# A minibinder against a Sphingobacteriaceae redoxin domain protein

The target was a redoxin domain protein from Sphingobacteriaceae. Its binding site lay around a thioredoxin-like Trp-Cys-Gly-Pro-Cys motif, where several loops and nearby helices presented aromatic side chains, exposed backbone and a charged rim.

Target sequence: MKLKIFIFMLLATAGLAASAQTKPVKLLTIQQLEKRVAHPDTVYIVNFWATWCGPCVKELPNFDQLQKAYKNKPVKVLLVSMDFKSKLADVKAFTKTHKIVSEVFLADKTSDQEFIDGIDKNWSGALPGTLVVNAKKHIHQFYEREFTYAELNKLYQIHK

Starting binder, 85 residues: MSARAARRKEALFELFRRLRESGMPLVSAFNILEDLLFSGAPVAVIRRAAAQVEPKGSFDVEELRERFDRFYRDFIEMHPEYADQ

Backbone model:
Amino acid sequence: MKLKIFIFMLLATAGLAASAQTKPVKLLTIQQLEKRVAHPDTVYIVNFWATWCGPCVKELPNFDQLQKAYKNKPVKVLLVSMDFKSKLADVKAFTKTHKIVSEVFLADKTSDQEFIDGIDKNWSGALPGTLVVNAKKHIHQFYEREFTYAELNKLYQIHK
Amino acid sequence: MSARAARRKEALFELFRRLRESGMPLVSAFNILEDLLFSGAPVAVIRRAAAQVEPKGSFDVEELRERFDRFYRDFIEMHPEYADQ
């Protein structure tokens, strides 16, 4: 009995260690995103990107750097791919190849316009885009532009 | 760039312009163009698709060209095997 428990615990811990690489890519509807960023005790920095978007790909490390710098603070970087849902495998491969540590989603859109308007009614759907939400302070700000790390850090400091 | 690739690029721009003039968001239009590039869609297919898109308004054609050229350049840089399709 004690030997079986010991072997079982060793197998369980080995399995957990094997899964500690990159975070899985999840599908995300606009309703699920709205619910996620509504939590009042966390600042959400949501980046909208696509695998074909050169400026998006170039800036992604800046968002990951922010998440790493503030891993123990109430801030979450969410990387939301606007690729077609049929590209889930490509998005997964991209996150693995680039060793992304932030949470990655693929937008689950029944209507592209409904998703885009749910973020900001003035948004053209141009990428990259960044949404900052601090529900506790009633902050919901969208930026249709690229960010350096220094600019992202300032954005977080202003809205935290 | 081959003459075939140049004709394909212009057909893709014409489709992009019509998609945008129909009210399609930028990200949605570019997602369609990426699929056509990866699938190796023939010029005739791209032109037929463009002809089926009804414009509902107008955009600054120079802005559309700048956005398309950046997208196309970025795609070829990320996927150089597609440069001479």
């Amino acid at each position: 009995m004690k030997l079986k428990i010991f072997i079982f615990m060793l197998l369980a811990t080995a399995g957990l260690a094997a899964s500690a690489q990159t975070k899985p890519v999840k599908l995300l509807t606009i309703q699920q995103l709205e619910k996620r960023v509504a939590h009042p005790d966390t600042v959400y920095i949501v980046n909208f990107w696509a695998t074909w978007c050169g400026p998006c790909v170039k800036e992604l490390p800046n968002f990951d750097q922010l998440q790493k710098a503030y891993k123990n603070k109430p801030v979450k970087v969410l990387l939301v791919s606007m690729d077609f849902k049929s590209k889930l495998a490509d998005v997964k491969a991209f996150t693995k190849t680039h060793k992304i540590v932030s949470e990655v989603f693929l937008a689950d859109k029944t209507s592209d316009q409904e998703f885009i308007d749910g973020i900001d009614k003035n948004w053209s759907g141009a990428l990259p885009g960044t949404l900052v939400v601090n529900a506790k302070k009633h902050i919901h700000q969208f930026y249709e532009r690229e960010f350096t790390y220094a600019e992202l850090n300032k954005l977080y400091q202003i809205h935290k | 760039m081959s003459a075939r690739a140049a004709r394909r690029k212009e057909a893709l721009f014409e489709l992009f312009r019509r998609l945008r003039e129909s009210g399609m968001p930028l990200v949605s239009a570019f997602n369609i163009l990426e699929d056509l590039l990866f699938s190796g869609a023939p010029v005739a297919v791209i032109r037929r698709a463009a002809a089926q898109v009804e414009p509902k308004g107008s955009f600054d054609v120079e802005e559309l060209r700048e956005r398309f050229d950046r997208f196309y350049r970025d795609f070829i840089e990320m996927h150089p095997e597609y440069a001479d399709q």

All structures and changes in binding described here were computed predictions, not measurements.

The binder docked mainly through helix 2. Its Leu26 and Val27 formed backbone hydrogen bonds with the target's Ser124 and Gly125, while its Asn31 lay against the target's Trp52 and Phe84. Binder residues Val27, Phe30 and Glu34 also surrounded Trp52, joined by Phe71 and Met78 from helix 4. Each variant carried swaps in the binder and was compared with the working design, the best one so far.

## The first turns of helix 2

L26A+S28Y+I32A ranked far worse than the starting design. Originally, the binder's Leu26 rested on target Ala126, its Ser28 hydrogen-bonded to target Asp112, and its Ile32 lay against target Phe84. The variant could not be placed reliably, so its contacts were unknown. Trimming two hydrophobic side chains or crowding a small polar site with a ring could each have contributed.

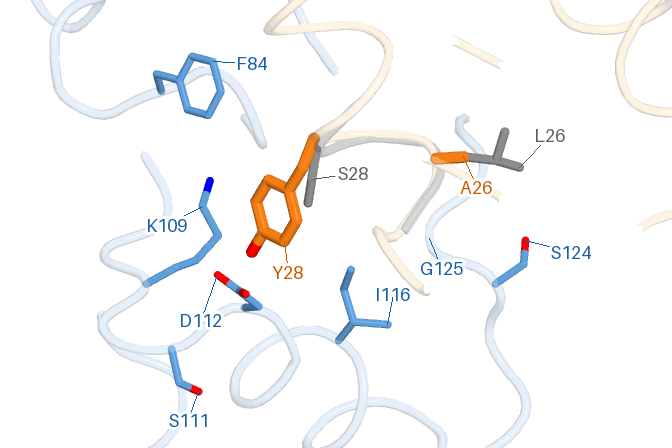
S28Y and L26A near the target's Asp112, Ile116 and Ser124, with old side chains in gray, new ones in orange and target residues in blue. In every panel, a dashed line is a polar contact in that particular model; the text goes by what most predictions agree on, which may be fewer bonds.

N31Q was predicted to be deleterious. The binder's Asn31 had hydrogen-bonded to target Trp52 and the backbone of target Met82, while fitting against Asp83 and Phe84 on the same loop. With glutamine, no dependable binding pose emerged. The swap kept the amide but added a methylene, suggesting that the reach of this side chain mattered.

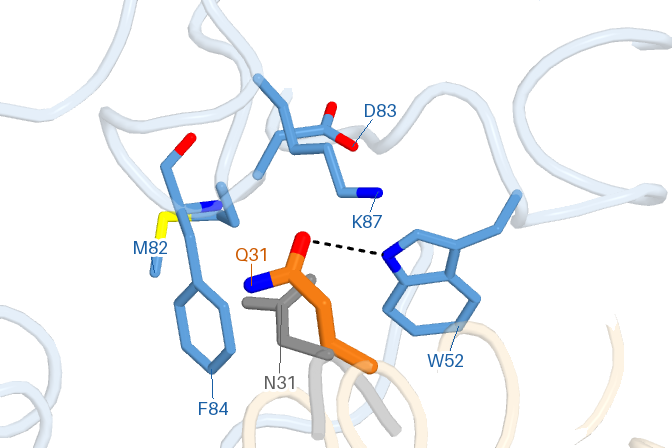
N31Q among the target's Trp52, Met82, Asp83 and Phe84.

V27Y+S28D+F30L brought a large predicted loss. The binder's Val27 had nestled among target Trp52, Met82, Gly125 and Leu127, with its Phe30 also against Trp52. Tyrosine may have been too large for the valine's space, and aspartate at position 28 would have faced the like charge of target Asp112. The variant's placement was uncertain, however, and no swap could be singled out.

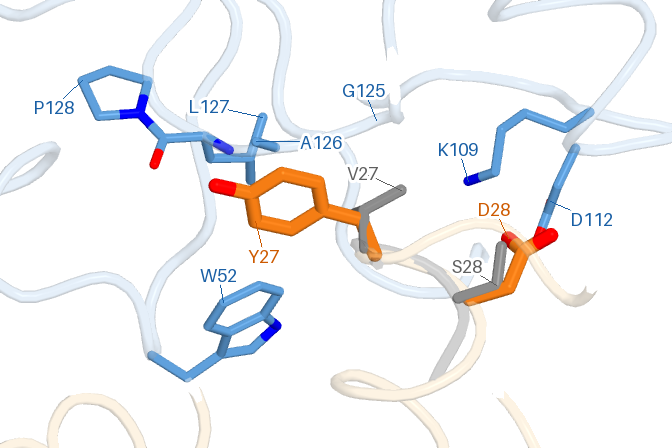
V27Y and S28D, laid onto the earlier design's pose, near the target's Trp52, Asp112, Gly125 and Leu127.

For N31I, the predicted effect was strongly negative. Isoleucine could not supply the side-chain hydrogen bonds that asparagine had made to target Trp52 and Met82, and the complex had no reliable arrangement. Despite its aromatic neighbours, this position appeared to need polar groups to pair with. The starting sequence remained the working design.

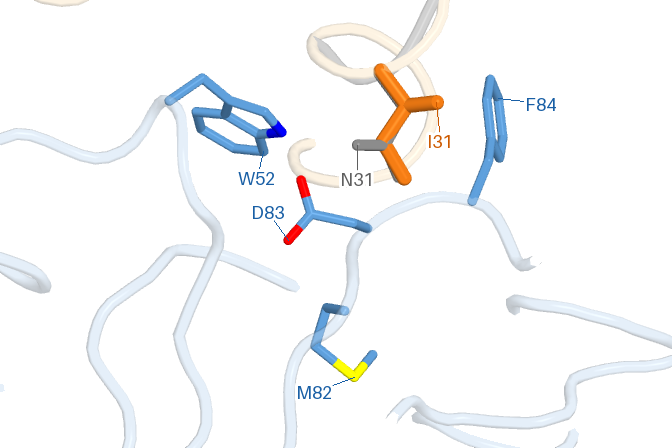
N31I, laid onto the earlier design's pose, beside the target's Trp52, Met82, Asp83 and Phe84.

## The rim near the target's Lys87

F38Y was predicted to be beneficial and was carried forward. Farther along binder helix 2, both the old and new rings only grazed target Lys87. A close approach between the negative charges of binder Glu34 and target Asp83 disappeared, though it was unclear whether that mattered. The hydroxyl may have suited an exposed edge, but it made no new contact that explained the gain.

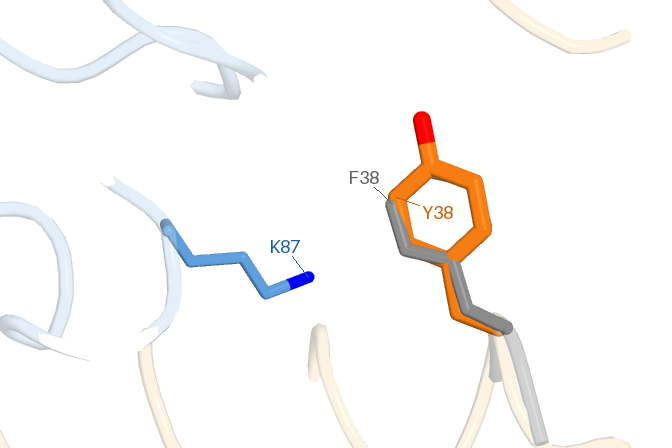
F38Y beside the target's Lys87.

E34D ranked better, joining Tyr38 in the working design. Like the glutamate before it, binder Asp34 touched target Trp52 and formed a salt bridge with target Lys87. It also came close to target Asp83, so that like-charge approach was evidently tolerable. A shorter, less flexible side chain might have held the salt bridge at lower cost, but the contacts alone did not account for the result.

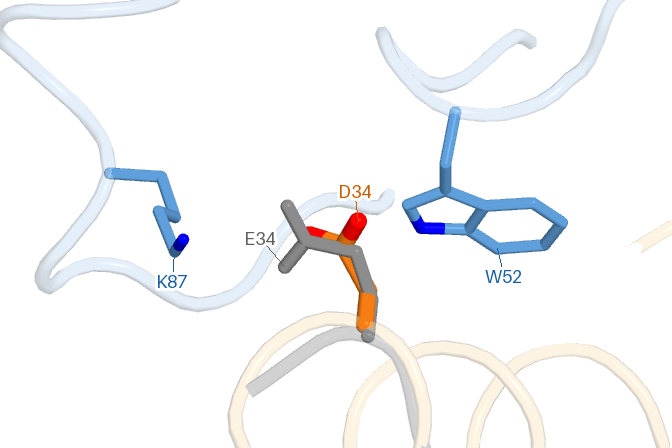
E34D near the target's Trp52 and Lys87.

## Helices 2 and 4 at the cysteine motif

F30V+I32W+M78L was predicted to bind far worse. The binder's Val30 still met target Trp52 and its Trp32 still met target Phe84, but its Leu78 only skimmed Trp52, where methionine had packed. The backbone bond from binder Leu26 to target Ser124 was lost, as was the packing of binder Val27 on target Gly125 and binder Asp35 on Phe84. Together, the swaps seemed to have shifted how helix 2 sat.

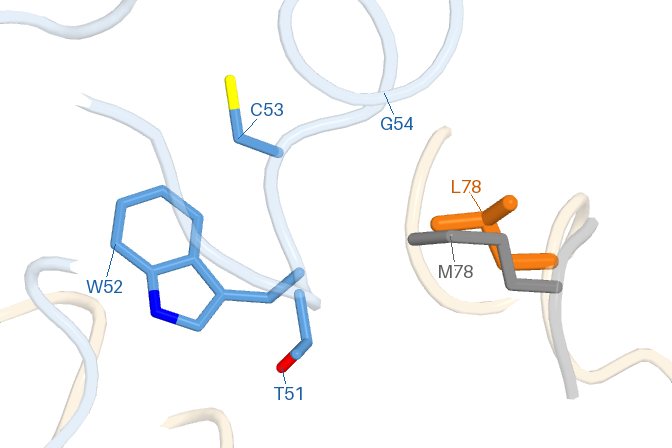
M78L beside the target's Thr51, Trp52, Cys53 and Gly54.

D74S was predicted to be neutral and was not kept. In the working design, Asp74 on helix 4 rested against target Gly54, whereas serine only brushed that residue and target Trp52. Giving up both charge and reach at no clear cost suggested that this contact contributed little.

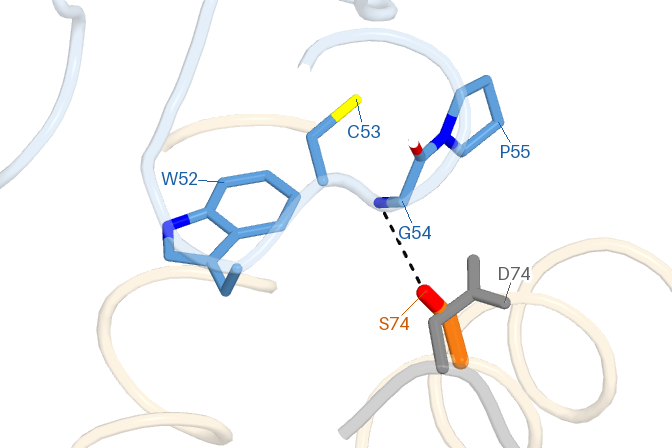
D74S near the target's Trp52, Cys53, Gly54 and Pro55.

## The polar middle of helix 2

D34E+Y38F+E66A gave a large predicted loss. Binder Glu34 kept the same target neighbours as aspartate, Phe38 lost the faint contact with target Lys87, and position 66 on helix 4 had no lasting target contact in either form. These small differences explained little. The variant did undo both accepted swaps, which fitted the outcome, although a cost from E66A could not be excluded.

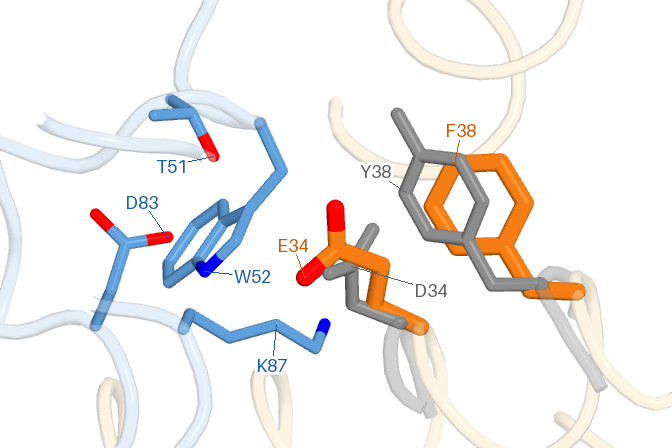
D34E and Y38F near the target's Trp52, Asp83 and Lys87.

N31T+D34K+R67E ranked far worse. No trustworthy pose was obtained, leaving only the old contacts as a guide. Threonine lacked the amide that had linked binder Asn31 to target Trp52 and Met82, and lysine at position 34 would have turned an attraction to target Lys87 into repulsion. Binder Arg67, whose charge was also reversed, had only lightly touched target Ala126.

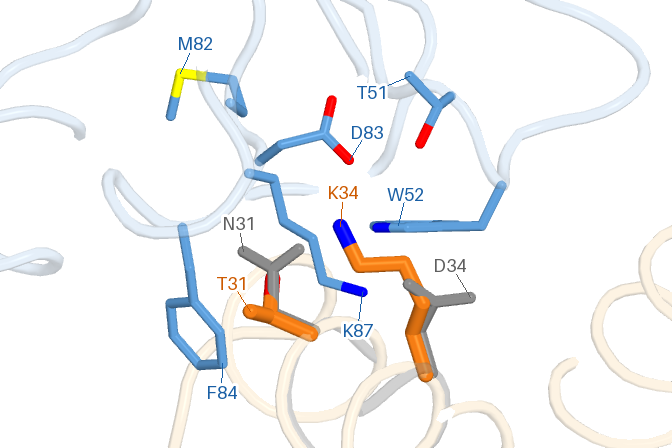
N31T and D34K, laid onto the earlier design's pose, near the target's Trp52, Met82, Asp83 and Lys87.

L26N+N31V+D34Y was predicted to be strongly deleterious. It put a polar group where binder Leu26 had covered target Ala126, removed the hydrogen-bonding amide of binder Asn31, and took away the charge paired with target Lys87. Any of these could have contributed, and the docking was too uncertain to reveal new contacts.

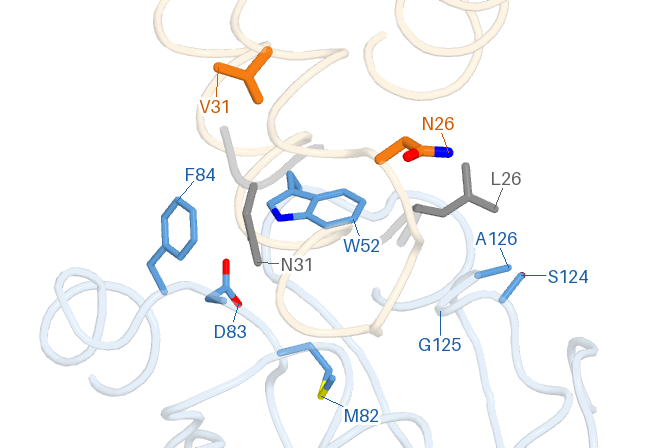
N31V and L26N, laid onto the earlier design's pose, near the target's Trp52, Met82, Ser124 and Ala126.

The predicted effect of N31Q+Q52L+F59M was negative. Binder positions 52 and 59 stayed off the interface. Binder Gln31 kept the hydrogen bond to target Trp52 but bonded to the target backbone at Phe84 instead of Met82. The binder's Pro25 gained contact with target Asp112 and Gln113, its Ser28 packed against Phe84 instead of Asp112, and its Leu26 lost the bond to target Ser124. The longer amide may have displaced the helix, consistent with the result for N31Q alone.

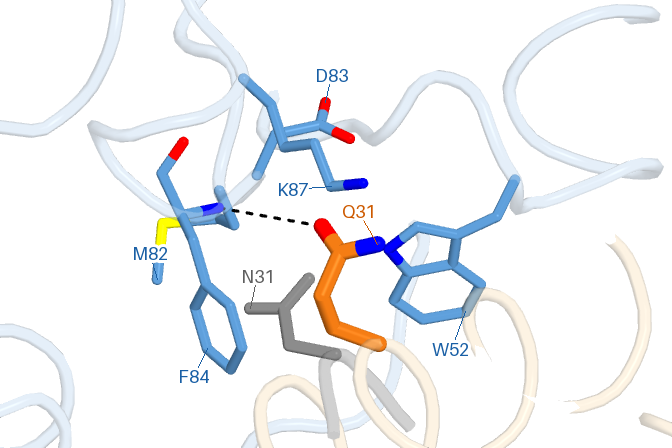
N31Q among the target's Trp52, Met82, Phe84 and Lys87.

## The target's Trp52 and Ser124 loops

F30I was predicted to bind much worse. Binder Ile30 still touched target Trp52, yet the backbone hydrogen bond between binder Leu26 and target Ser124 disappeared. This single swap indicated that hydrophobicity was not enough here. A flat ring probably seated the helix against the tryptophan in a way that a branched aliphatic side chain could not.

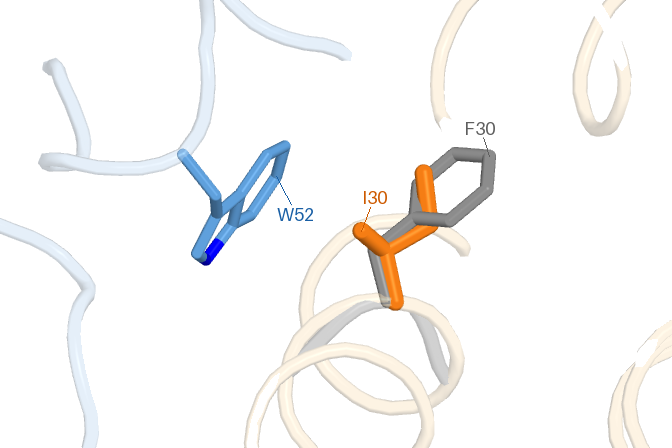
F30I against the target's Trp52, with the old binder laid onto the new pose.

A large predicted loss followed L26V+D34L+D74E. Binder Val26 preserved the contacts with target Ser124 and Ala126, while Leu34 stayed on target Trp52 but gave up the salt bridge to target Lys87. On helix 4, Glu74 met target Pro55 instead of Gly54, and Met78 no longer packed against Trp52. New contacts, including a salt bridge from binder Arg67 to target Glu144, apparently did not compensate.

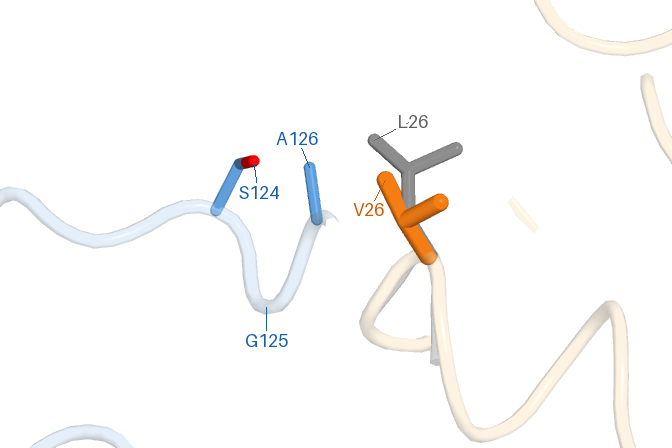
L26V beside the target's Ser124, Gly125 and Ala126.

## The periphery and the aromatic patch

Y38M+F59L+D84N produced a predicted gain and became the working design. Met38 gave up the tyrosine's glancing contact with target Lys87, and binder loop positions 59 and 84 had no persistent target contact before or after. The contacts did not explain the gain. An indirect effect on the binder's fold was possible, but no individual swap could be credited.

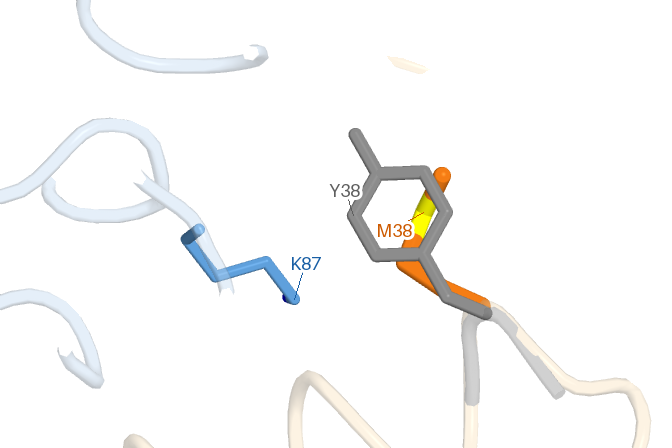
Y38M near the target's Lys87.

A3P+E63D+D74S ranked about the same, so the working design was unchanged. Binder positions 3 and 63, in helices 1 and 4, did not engage the target. Ser74 traded the aspartate's packing on target Gly54 for marginal contact with target Trp52, Gly54 and Pro55, again suggesting that the aspartate was dispensable.

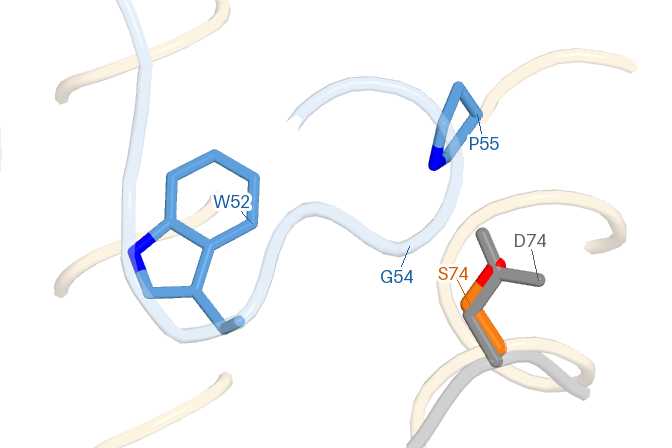
D74S beside the target's Trp52, Gly54 and Pro55.

F30Q+I32L+R67M was predicted to be highly deleterious. The binder's Gln30 remained against target Trp52, its Leu32 barely reached target Phe84, and its Met67 lost the arginine's light touch on target Ala126. Removal of the ring at position 30 echoed F30I, though looser packing on Phe84 could also have mattered.

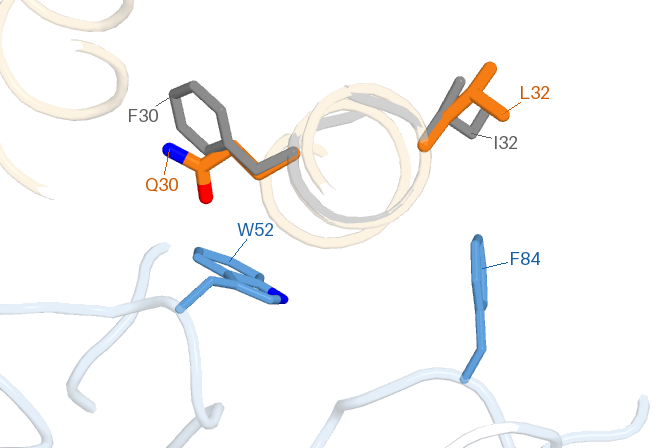
F30Q and I32L near the target's Trp52 and Phe84.

## The whole interface

The best design carried E34D+F38M+F59L+D84N relative to the start, and it ranked far better, with a confidently predicted interface.

Final sequence: MSARAARRKEALFELFRRLRESGMPLVSAFNILDDLLMSGAPVAVIRRAAAQVEPKGSLDVEELRERFDRFYRDFIEMHPEYANQ

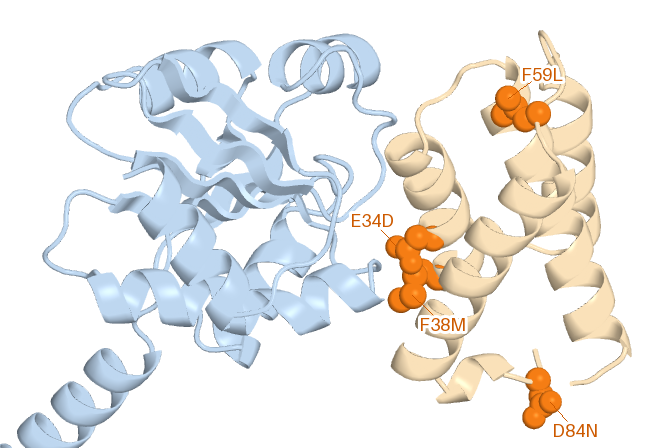
The final complex, with the target in pale blue, the binder in pale orange and side chains that differ from the start as orange spheres.

The predictions favored a binder that held helix 2 against the target's Trp52 and Phe84 while pairing its backbone with the target's Ser124 and Gly125. Single swaps gave the clearest preferences on the binder: an aromatic ring at position 30, the short amide of asparagine at 31, and aspartate over glutamate at 34, facing target Lys87. Combined swaps gave weaker support for hydrophobic Leu26, compact Val27, small polar Ser28, branched Ile32 and long, flexible Met78. Binder Pro25, Asp35 and Phe71 also contacted the target but were never varied.

The predictions disfavored removing the ring at 30, and lengthening or removing the amide at 31. Variants with added bulk at 27, 28 or 32, or without the acid at 34, also ranked poorly, though always alongside other swaps. Position 74 tolerated serine, and the predicted gains came from the rim and beyond, with the central side chains left intact.